# Designing a minibinder against a blue copper domain protein

On one strand of this target sits an arginine that the starting binder surrounds with a tryptophan, a tyrosine and nearby glutamates. Arginine can accept such mixed company because its positive tip pairs with acids while its flat surface and long stem pack against rings.

The target is a blue (type 1) copper domain-containing protein from an Actinomycetes bacterium, and the binder is a helical minibinder of 90 residues. Every structure and binding outcome here is a computational prediction, not a measurement.

Target sequence: MRRNLVAIALAASLLGSLAAQPAEAAVVIKGVSTTAGFKWKPHAVSVAKGTKVVWKAVTGTHTVTAWKGRWSKSTTIRQGTSTSFIFRRIGIYRFRCLFHSTLVSGVCRGMCGRVTVG

Starting binder: DEIEELEWILEEIFYDLLANPGKASPASLAELARAFAAFKRGRSEVAARILERVYRREPERLRHLRPYMEEYERRRRRLRRLRAARRAAQ

Structure prediction before any mutation:
């Protein structure tokens, strides 16, 4: 007869202990127009494992396109929209806008960026 | 700004060296490690001077850096032009 009041009290305690997972603070990278053309701002960030990164197209239409290995992403974002990625592995993750950057002998020129996960 | 663009390409160079040191001599790798340490402490001009010196000394052993060094020089020239234009406008 151990399932009476103790079991009910434990069930109520377990329900009370399910905390909502805290909203993870996302790191935001903005695609913006500057006098030197379109840029990512910031265009380099250092984040911990598990960090969500959000790219926002503040002005213009862009892609968030992975390059130089390690990951895969190629997502078009129209003005006022965003895309995200959660970085779960340590490493260096490069991205660029296909419309506003050029790879010259493997070096990115223009709208280029980097996420360093440590 | 143009300083941020210059620092971005410098950091790309140091990350490439960590992943692929090429055939640089042990002495040059030690100098490049000190350059990267200076860069991480915010001494980007010091880091760039050391990098330029080592690259000039061993260009063939570091030839995989050539596209990066060319882009670094392009950005440095652009920064110099902008500074000159601002002085002329004052």
């Amino acid at each position: 007869m151990r399932r009476n009041l103790v079991a009910i009290a434990l069930a109520a305690s377990l329900l009370g202990s399910l905390a909502a997972q805290p909203a993870e603070a996302a790191v935001v990278i903005k695609g913006v127009s500057t006098t030197a053309g379109f840029k990512w701002k910031p265009h380099a960030v250092s984040v911990a494992k598990g960090t969500k990164v959000v790219w926002k197209a503040v002005t213009g239409t862009h892609t968030v396109t992975a390059w130089k290995g390690r990951w895969s992403k190629s997502t078009t974002i129209r003005q006022g929209t965003s895309t995200s990625f959660i970085f779960r592995r340590i490493g260096i993750y490069r991205f660029r806008c296909l419309f506003h950057s050029t790879l010259v002998s493997g070096v990115c020129r223009g709208m280029c960026g980097r996420v360093t996960v440590g | 700004d143009e300083i941020e663009e210059l620092e971005w390409i410098l950091e790309e160079i140091f990350y490439d060296l960590l992943a692929n040191p090429g055939k640089a001599s042990p002495a040059s790798l030690a100098e490049l490690a000190r350059a990267f340490a200076a860069f991480k402490r915010g001494r980007s001009e010091v880091a760039a001077r050391i990098l330029e010196r080592v690259y000039r000394r061993e260009p063939e052993r570091l030839r995989h850096l050539r596209p990066y060094m060319e882009e670094y020089e392009r950005r440095r020239r652009r920064l110099r032009r902008l500074r000159a234009a601002r002085r002329a406008a004052q």

That arginine is the target's R114. From helix 1, the binder's W8 and Y15 lie against it, while E11 and E12 form salt bridges with it. On the same helix, E4 and E5 pair with the target's K41 and K39. Helix 4 meets another patch, where the binder's E71 rests on the target's V107 and pairs with R109. Each step alters the running best, which is initially this design.

## Step 1: A to E at position 19

Changing A to E at position 19 renders the binder stickier toward the target in the prediction. The alanine, on helix 1, makes no consistent contact, whereas the glutamate forms salt bridges with the target's R70 and R94. The binder's E12 stops packing against R94, but a longer, acidic side chain within reach of these arginines probably more than compensates. E19 joins the running best.

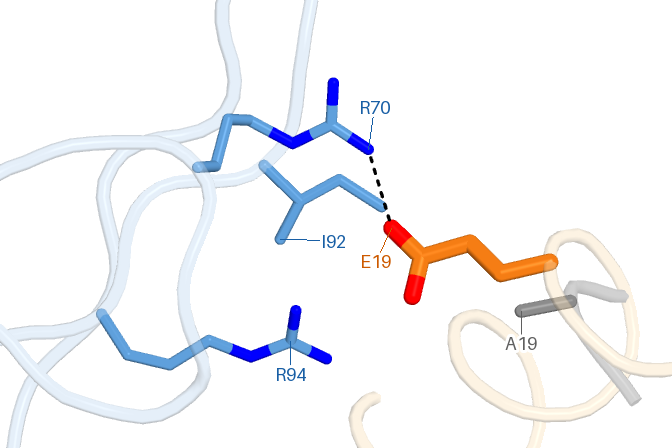
A to E at position 19 beside the target's R70, I92 and R94, with the old side chain in gray, the new one in orange and target residues in blue. Throughout, dashed lines are the polar contacts of just the one model drawn; the discussion ignores those that don't recur across predictions.

## Step 2: P to R at position 59

Predicted binding by the variant with P to R at position 59 resembles that of the running best. Neither side chain at this spot on helix 4 keeps contact with the target, which may be why such a different residue matters so little. The proline stays.

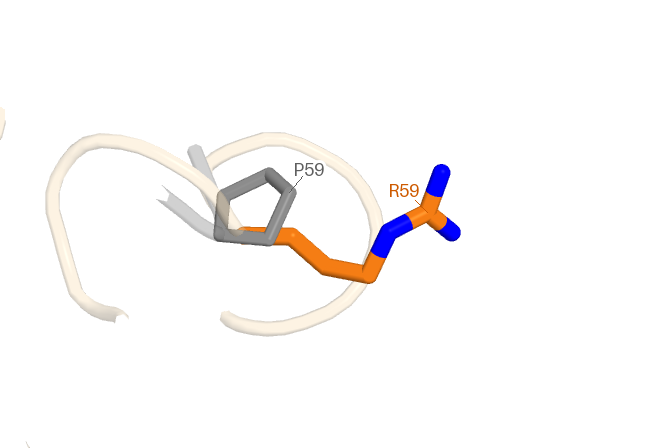
P to R at position 59, with no target residue near enough to draw.

## Step 3: E to R at position 71, R to E at position 74

With E to R at position 71 and R to E at position 74, predicted binding worsens sharply. In the running best, E71 packs against the target's V107 and R109 and forms a salt bridge with the latter. The binder's R74 also lies against R109, despite their like charges.

The swapped version cannot be placed on the target with confidence, so its contacts are unknown. Putting a positive charge where R109 had an acidic partner is a plausible cause, though the changes cannot be separated. Neither is kept.

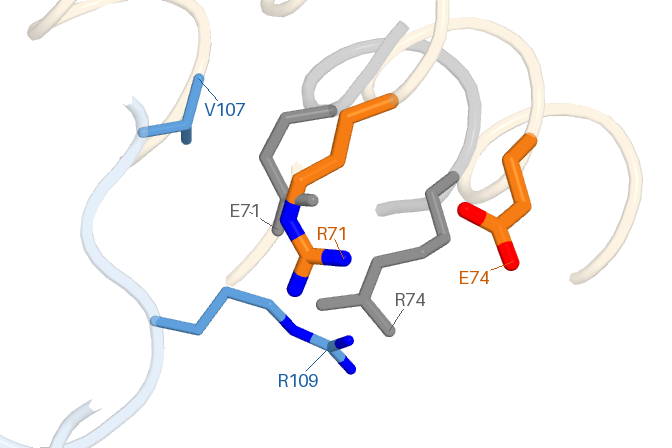
E to R at position 71 and R to E at position 74, with the target's V107 and R109.

## Step 4: E to K at position 5, E to G at position 11

Introduce E to K at position 5 and E to G at position 11, and what you get is a large decline in predicted binding. E5 loses its salt bridge with the target's K39, and the lysine finds no lasting partner. Glycine at 11 only grazes R114, where glutamate supplies both packing and opposite charge.

The binder's E4 picks up K39, but W8 and Y15 lose hydrogen bonds to the target's H43 backbone and T116, respectively. Either lost acid could be responsible, as could glycine's tendency to loosen a helix. Both glutamates stay.

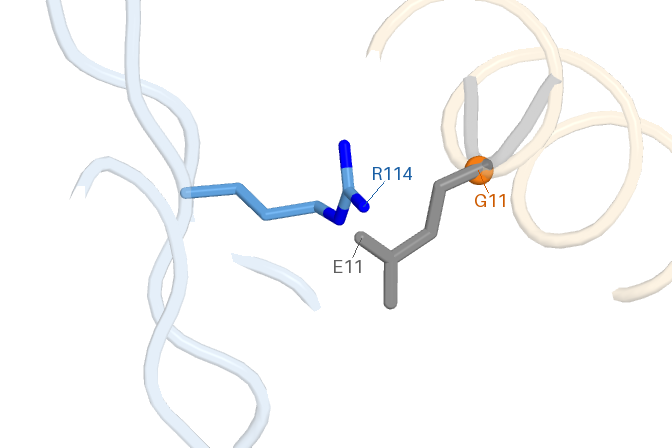
E to G at position 11 near the target's R114, with the old binder laid onto the new pose.

## Step 5: E to Q at position 71, R to M at position 74

Here we model E to Q at position 71 with R to M at position 74, and the pair appears to impair binding severely. Q71 packs on the target's V104 and V107 and hydrogen-bonds to the V104 backbone, but the salt bridge with R109 is gone. M74 hardly reaches R109.

The binder also shifts, and its E11 and E12 stop packing against R114. The new contacts seem a poor exchange for those lost, and the running best stands.

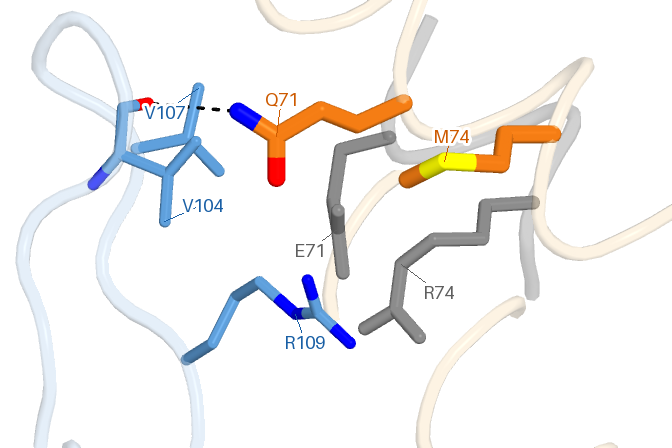
E to Q at position 71 and R to M at position 74, with the target's V104, V107 and R109.

## Step 6: E to K at position 19, R to Q at position 74

Combining E to K at position 19 with R to Q at position 74 leaves the binder far less sticky in the model. No reliable bound arrangement emerges. Lysine would face the target's R70 and R94 with a like charge, so repulsion fits the benefit of glutamate in step 1. However, the arginine that packs on R109 is also removed and may share the blame. Both changes are dropped.

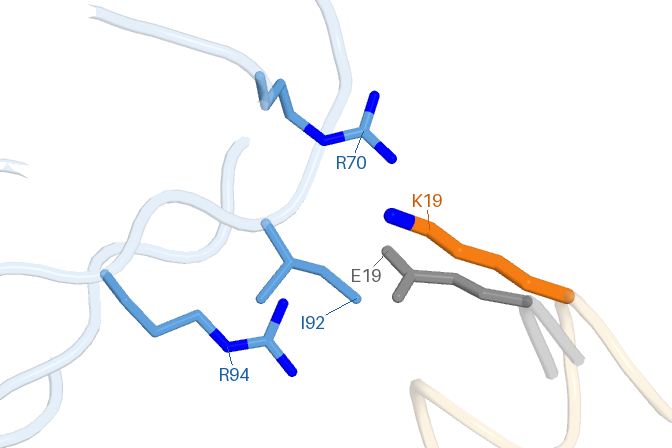
E to K at position 19 near the target's R70, I92 and R94, with the variant laid onto the earlier pose.

## Step 7: E to Q at position 4

Computed binding by the variant with E to Q at position 4 trails that of the running best. The glutamate, near the start of helix 1, forms a salt bridge with the target's K41, while the glutamine merely brushes H43. The side chains are similar in size, so the missing charge is the likely explanation. E4 stays.

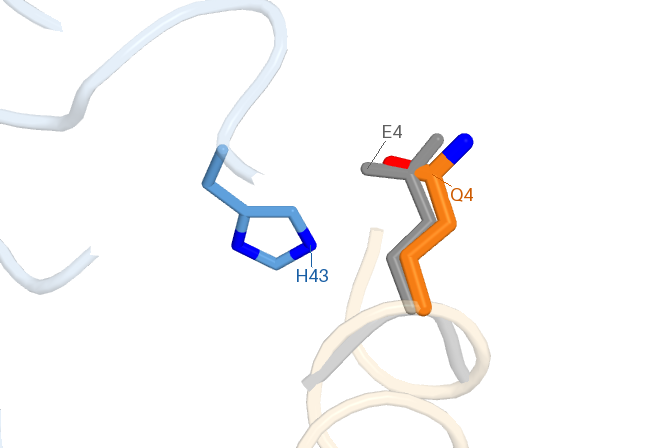
E to Q at position 4 near the target's H43, with the old binder laid onto the new pose.

## Step 8: E to N at position 71, R to Q at position 74

Predicted binding with E to N at position 71 and R to Q at position 74 falls steeply. The shorter, neutral N71 still packs against the target's R109, but loses the salt bridge and the contact with V107. Q74 has no regular partner, and the binder's W8 and E12 no longer pack on R114.

Taking away the like charge at 74 might be expected to help, but any benefit is hidden when E71 goes too. The pair is discarded.

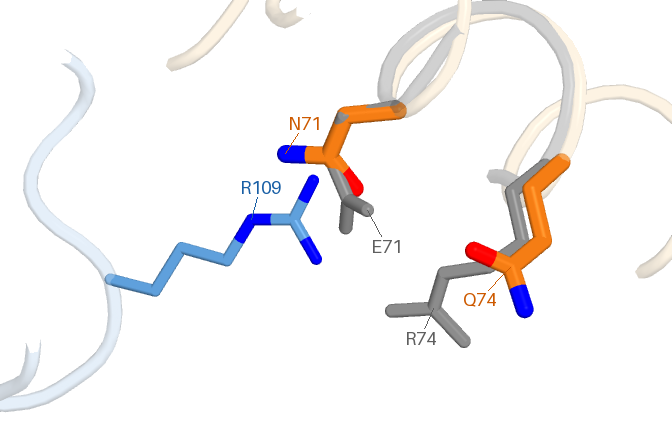
E to N at position 71 and R to Q at position 74 beside the target's R109, with the old binder laid onto the new pose.

## Step 9: E to D at position 71

Introduce E to D at position 71 and the result is a large drop in predicted binding. Aspartate keeps the salt bridge with the target's R109 and the packing on V107, but no longer packs against R109. The binder's W8 and R75 also lose hydrogen bonds to the backbones of H43 and C108, respectively.

This change isolates position 71 and suggests that charge alone is not enough. Glutamate's extra carbon may let it pair with the arginine and lie along it too. E71 stays.

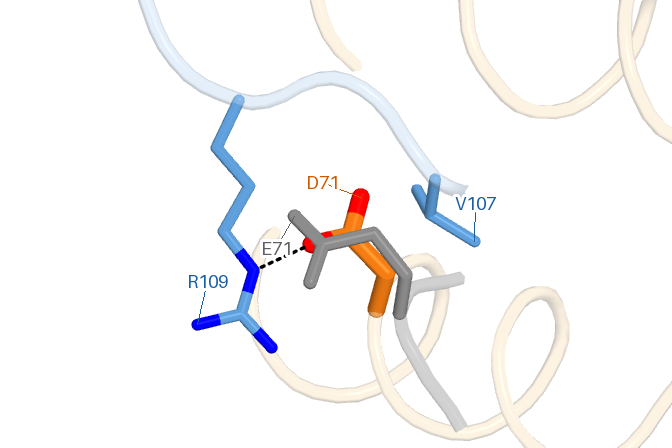
E to D at position 71, with the target's V107 and R109.

## Step 10: E to D at position 12, Y to P at position 15

Modeled together, E to D at position 12 and Y to P at position 15 appear to impair binding greatly. The variant has no trustworthy placement on the target. In the running best, E12 pairs with the target's R94 and R114, while Y15 packs on I92 and R114 and hydrogen-bonds to T116.

Aspartate shortens the acid's reach, and proline removes the aromatic ring and may kink helix 1. Either could explain the result, and neither is carried forward.

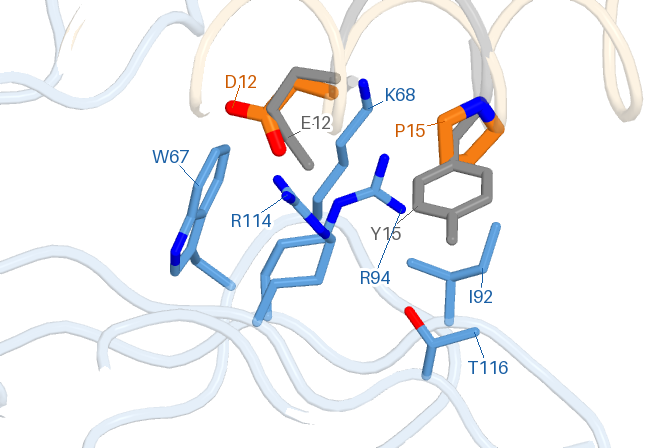
E to D at position 12 and Y to P at position 15, laid onto the earlier pose near target residues including I92, R94, R114 and T116.

## Step 11: E to Q at position 12

Changing E to Q at position 12 makes the binder much less sticky in the prediction. The model again cannot settle on a bound position. Glutamine keeps roughly the shape of glutamate but cannot form its salt bridges with the target's R94 and R114, so negative charge between these arginines looks central. E12 stays.

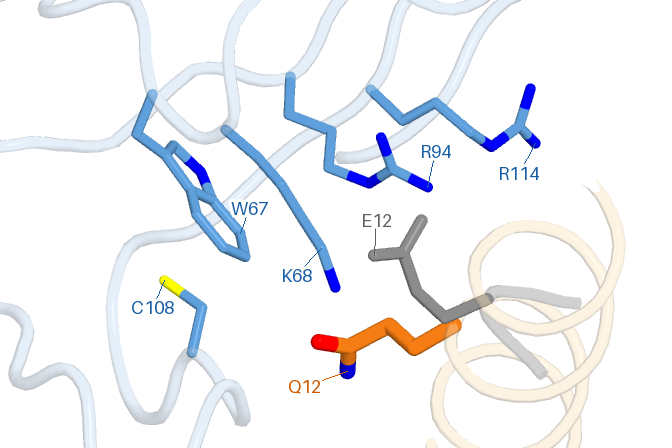
E to Q at position 12 among the target's W67, K68, R94, C108 and R114.

## Step 12: D to A at position 16, R to Q at position 75

Predicted binding by the variant with D to A at position 16 and R to Q at position 75 surpasses that of the running best. On helix 1, A16 gives up the aspartate's salt bridge with the target's K68 and only skims R94. On helix 4, R75's hydrogen bond to the C108 backbone gives way to Q75 packing on R109 and hydrogen-bonding to it.

The binder shifts. Its E5 gains a salt bridge with R109 and a hydrogen bond to the G110 backbone, and W8 trades its backbone hydrogen bond from H43 to C108. Y15 loses its bond to T116, and E12 its packing on R114.

A neutral glutamine may suit the neighborhood of R109 better than arginine, and alanine favors helices, but neither change can claim the gain alone. Both enter the running best.

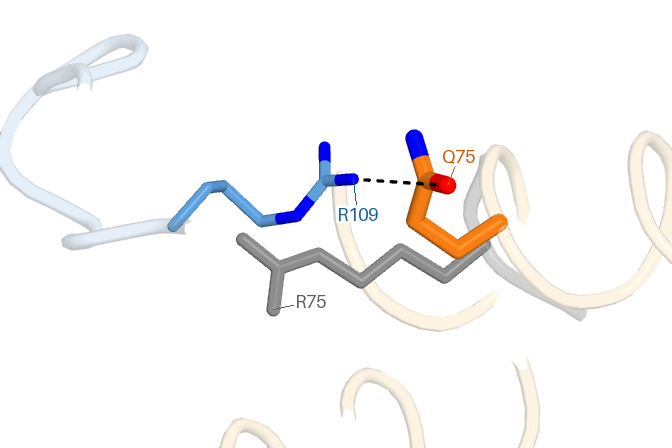
R to Q at position 75 beside the target's R109, with the old binder laid onto the new pose.

## Step 13: F to A at position 14, P to R at position 26

With F to A at position 14 and P to R at position 26, computed binding worsens. Neither position, on helices 1 and 2 respectively, holds a contact with the target before or after. Yet the binder moves: E5 and Q75 let go of the target's R109, while R74 packs against it and E4 hydrogen-bonds to H43. The effect appears indirect, and the pair is not kept.

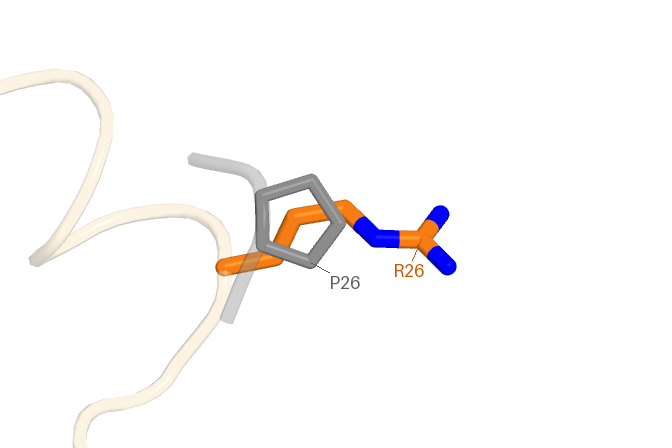
P to R at position 26, with no target residue close enough to show.

## Step 14: P to Y at position 67

Introduce P to Y at position 67 and predicted binding declines. The proline, on helix 4, lightly touches the target's S105 and V107. Tyrosine packs more fully on S105, but the binder's E11 loses a hydrogen bond it makes to H43 in the running best. The contacts do not clearly explain the decline, and P67 stays.

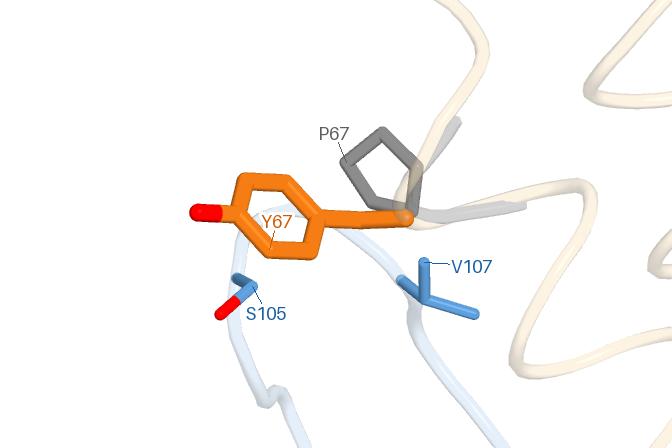
P to Y at position 67, with the target's S105 and V107.

## Step 15: F to A at position 14

Modeled alone, F to A at position 14 appears to impair binding. Neither residue engages the target, but the binder shifts much as in step 13. E5 loses its links to the target's R109 and G110, and Q75 loses its hydrogen bond to R109.

This change is thus enough to lower predicted binding without the one at position 26. The phenylalanine may support the binder's own fold, holding the contacting helices in place. It stays.

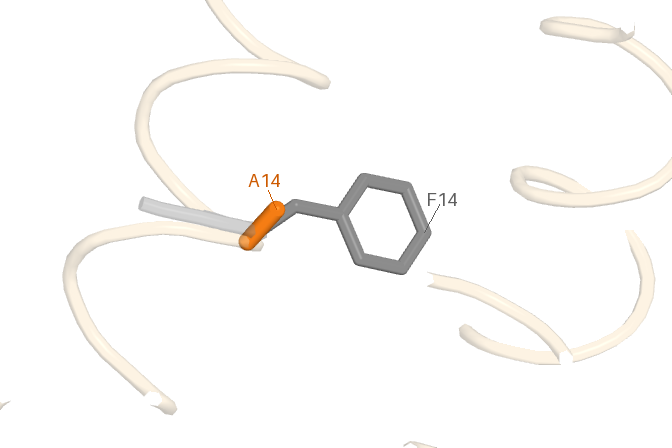
F to A at position 14, with no target residue near enough to appear.

## Step 16: E to Q at position 12

Applied to the current running best, E to Q at position 12 renders the binder far less sticky in the model. E12 here packs on the target's R94 and forms salt bridges with R94 and R114, while the glutamine version has no dependable placement. The apparent need for this charge survives the shift of step 12, and E12 stays.

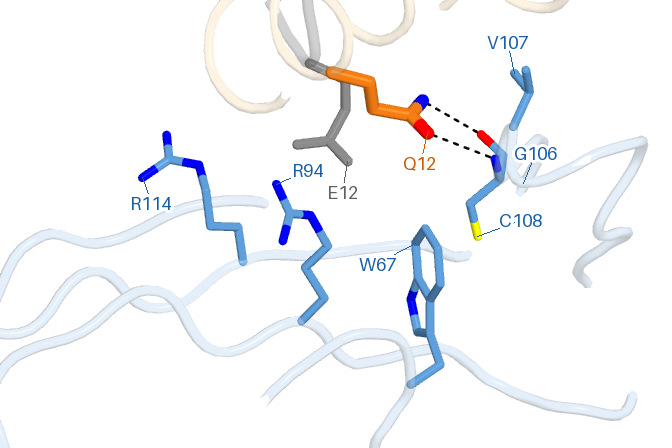
E to Q at position 12, with target residues including W67, R94, C108 and R114.

## The resulting design

The best design overall comes from step 12 and carries A to E at position 19, D to A at position 16 and R to Q at position 75. Its predicted binding is far better than that of the start, and its interface is modeled with confidence.

Final binder: DEIEELEWILEEIFYALLENPGKASPASLAELARAFAAFKRGRSEVAARILERVYRREPERLRHLRPYMEEYERQRRRLRRLRAARRAAQ

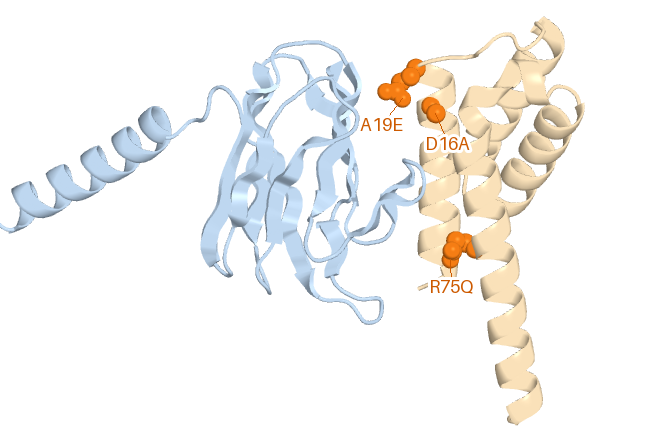
The whole final complex, with the target in pale blue, the binder in pale orange and the side chains that differ from the start as orange spheres.

## What this target wants

The predictions favor well-placed glutamates against this positively charged surface. The clearest cases are the binder's E12, between the target's R94 and R114, and E71, against V107 and R109, where even aspartate falls short. E19, which ends up against I92 and R94, and E4 are also favored. E5 pairs with K39 and R109, and E11 with R114, though these glutamates were only changed together.

Aromatic residues supply much of the modeled packing. The binder's W8 lies on the target's H43, C112, G113 and R114, Y15 on I92 and R114, and Y68 on V107, although none was changed on its own. Neutral Q75 beside R109 is favored in combination with A16, so not every salt bridge needs preserving.

The predictions argue against neutralizing or reversing the key acids, shortening E71, or putting tyrosine at 67. They also favor keeping the bulky F14, which seems to matter without touching the target.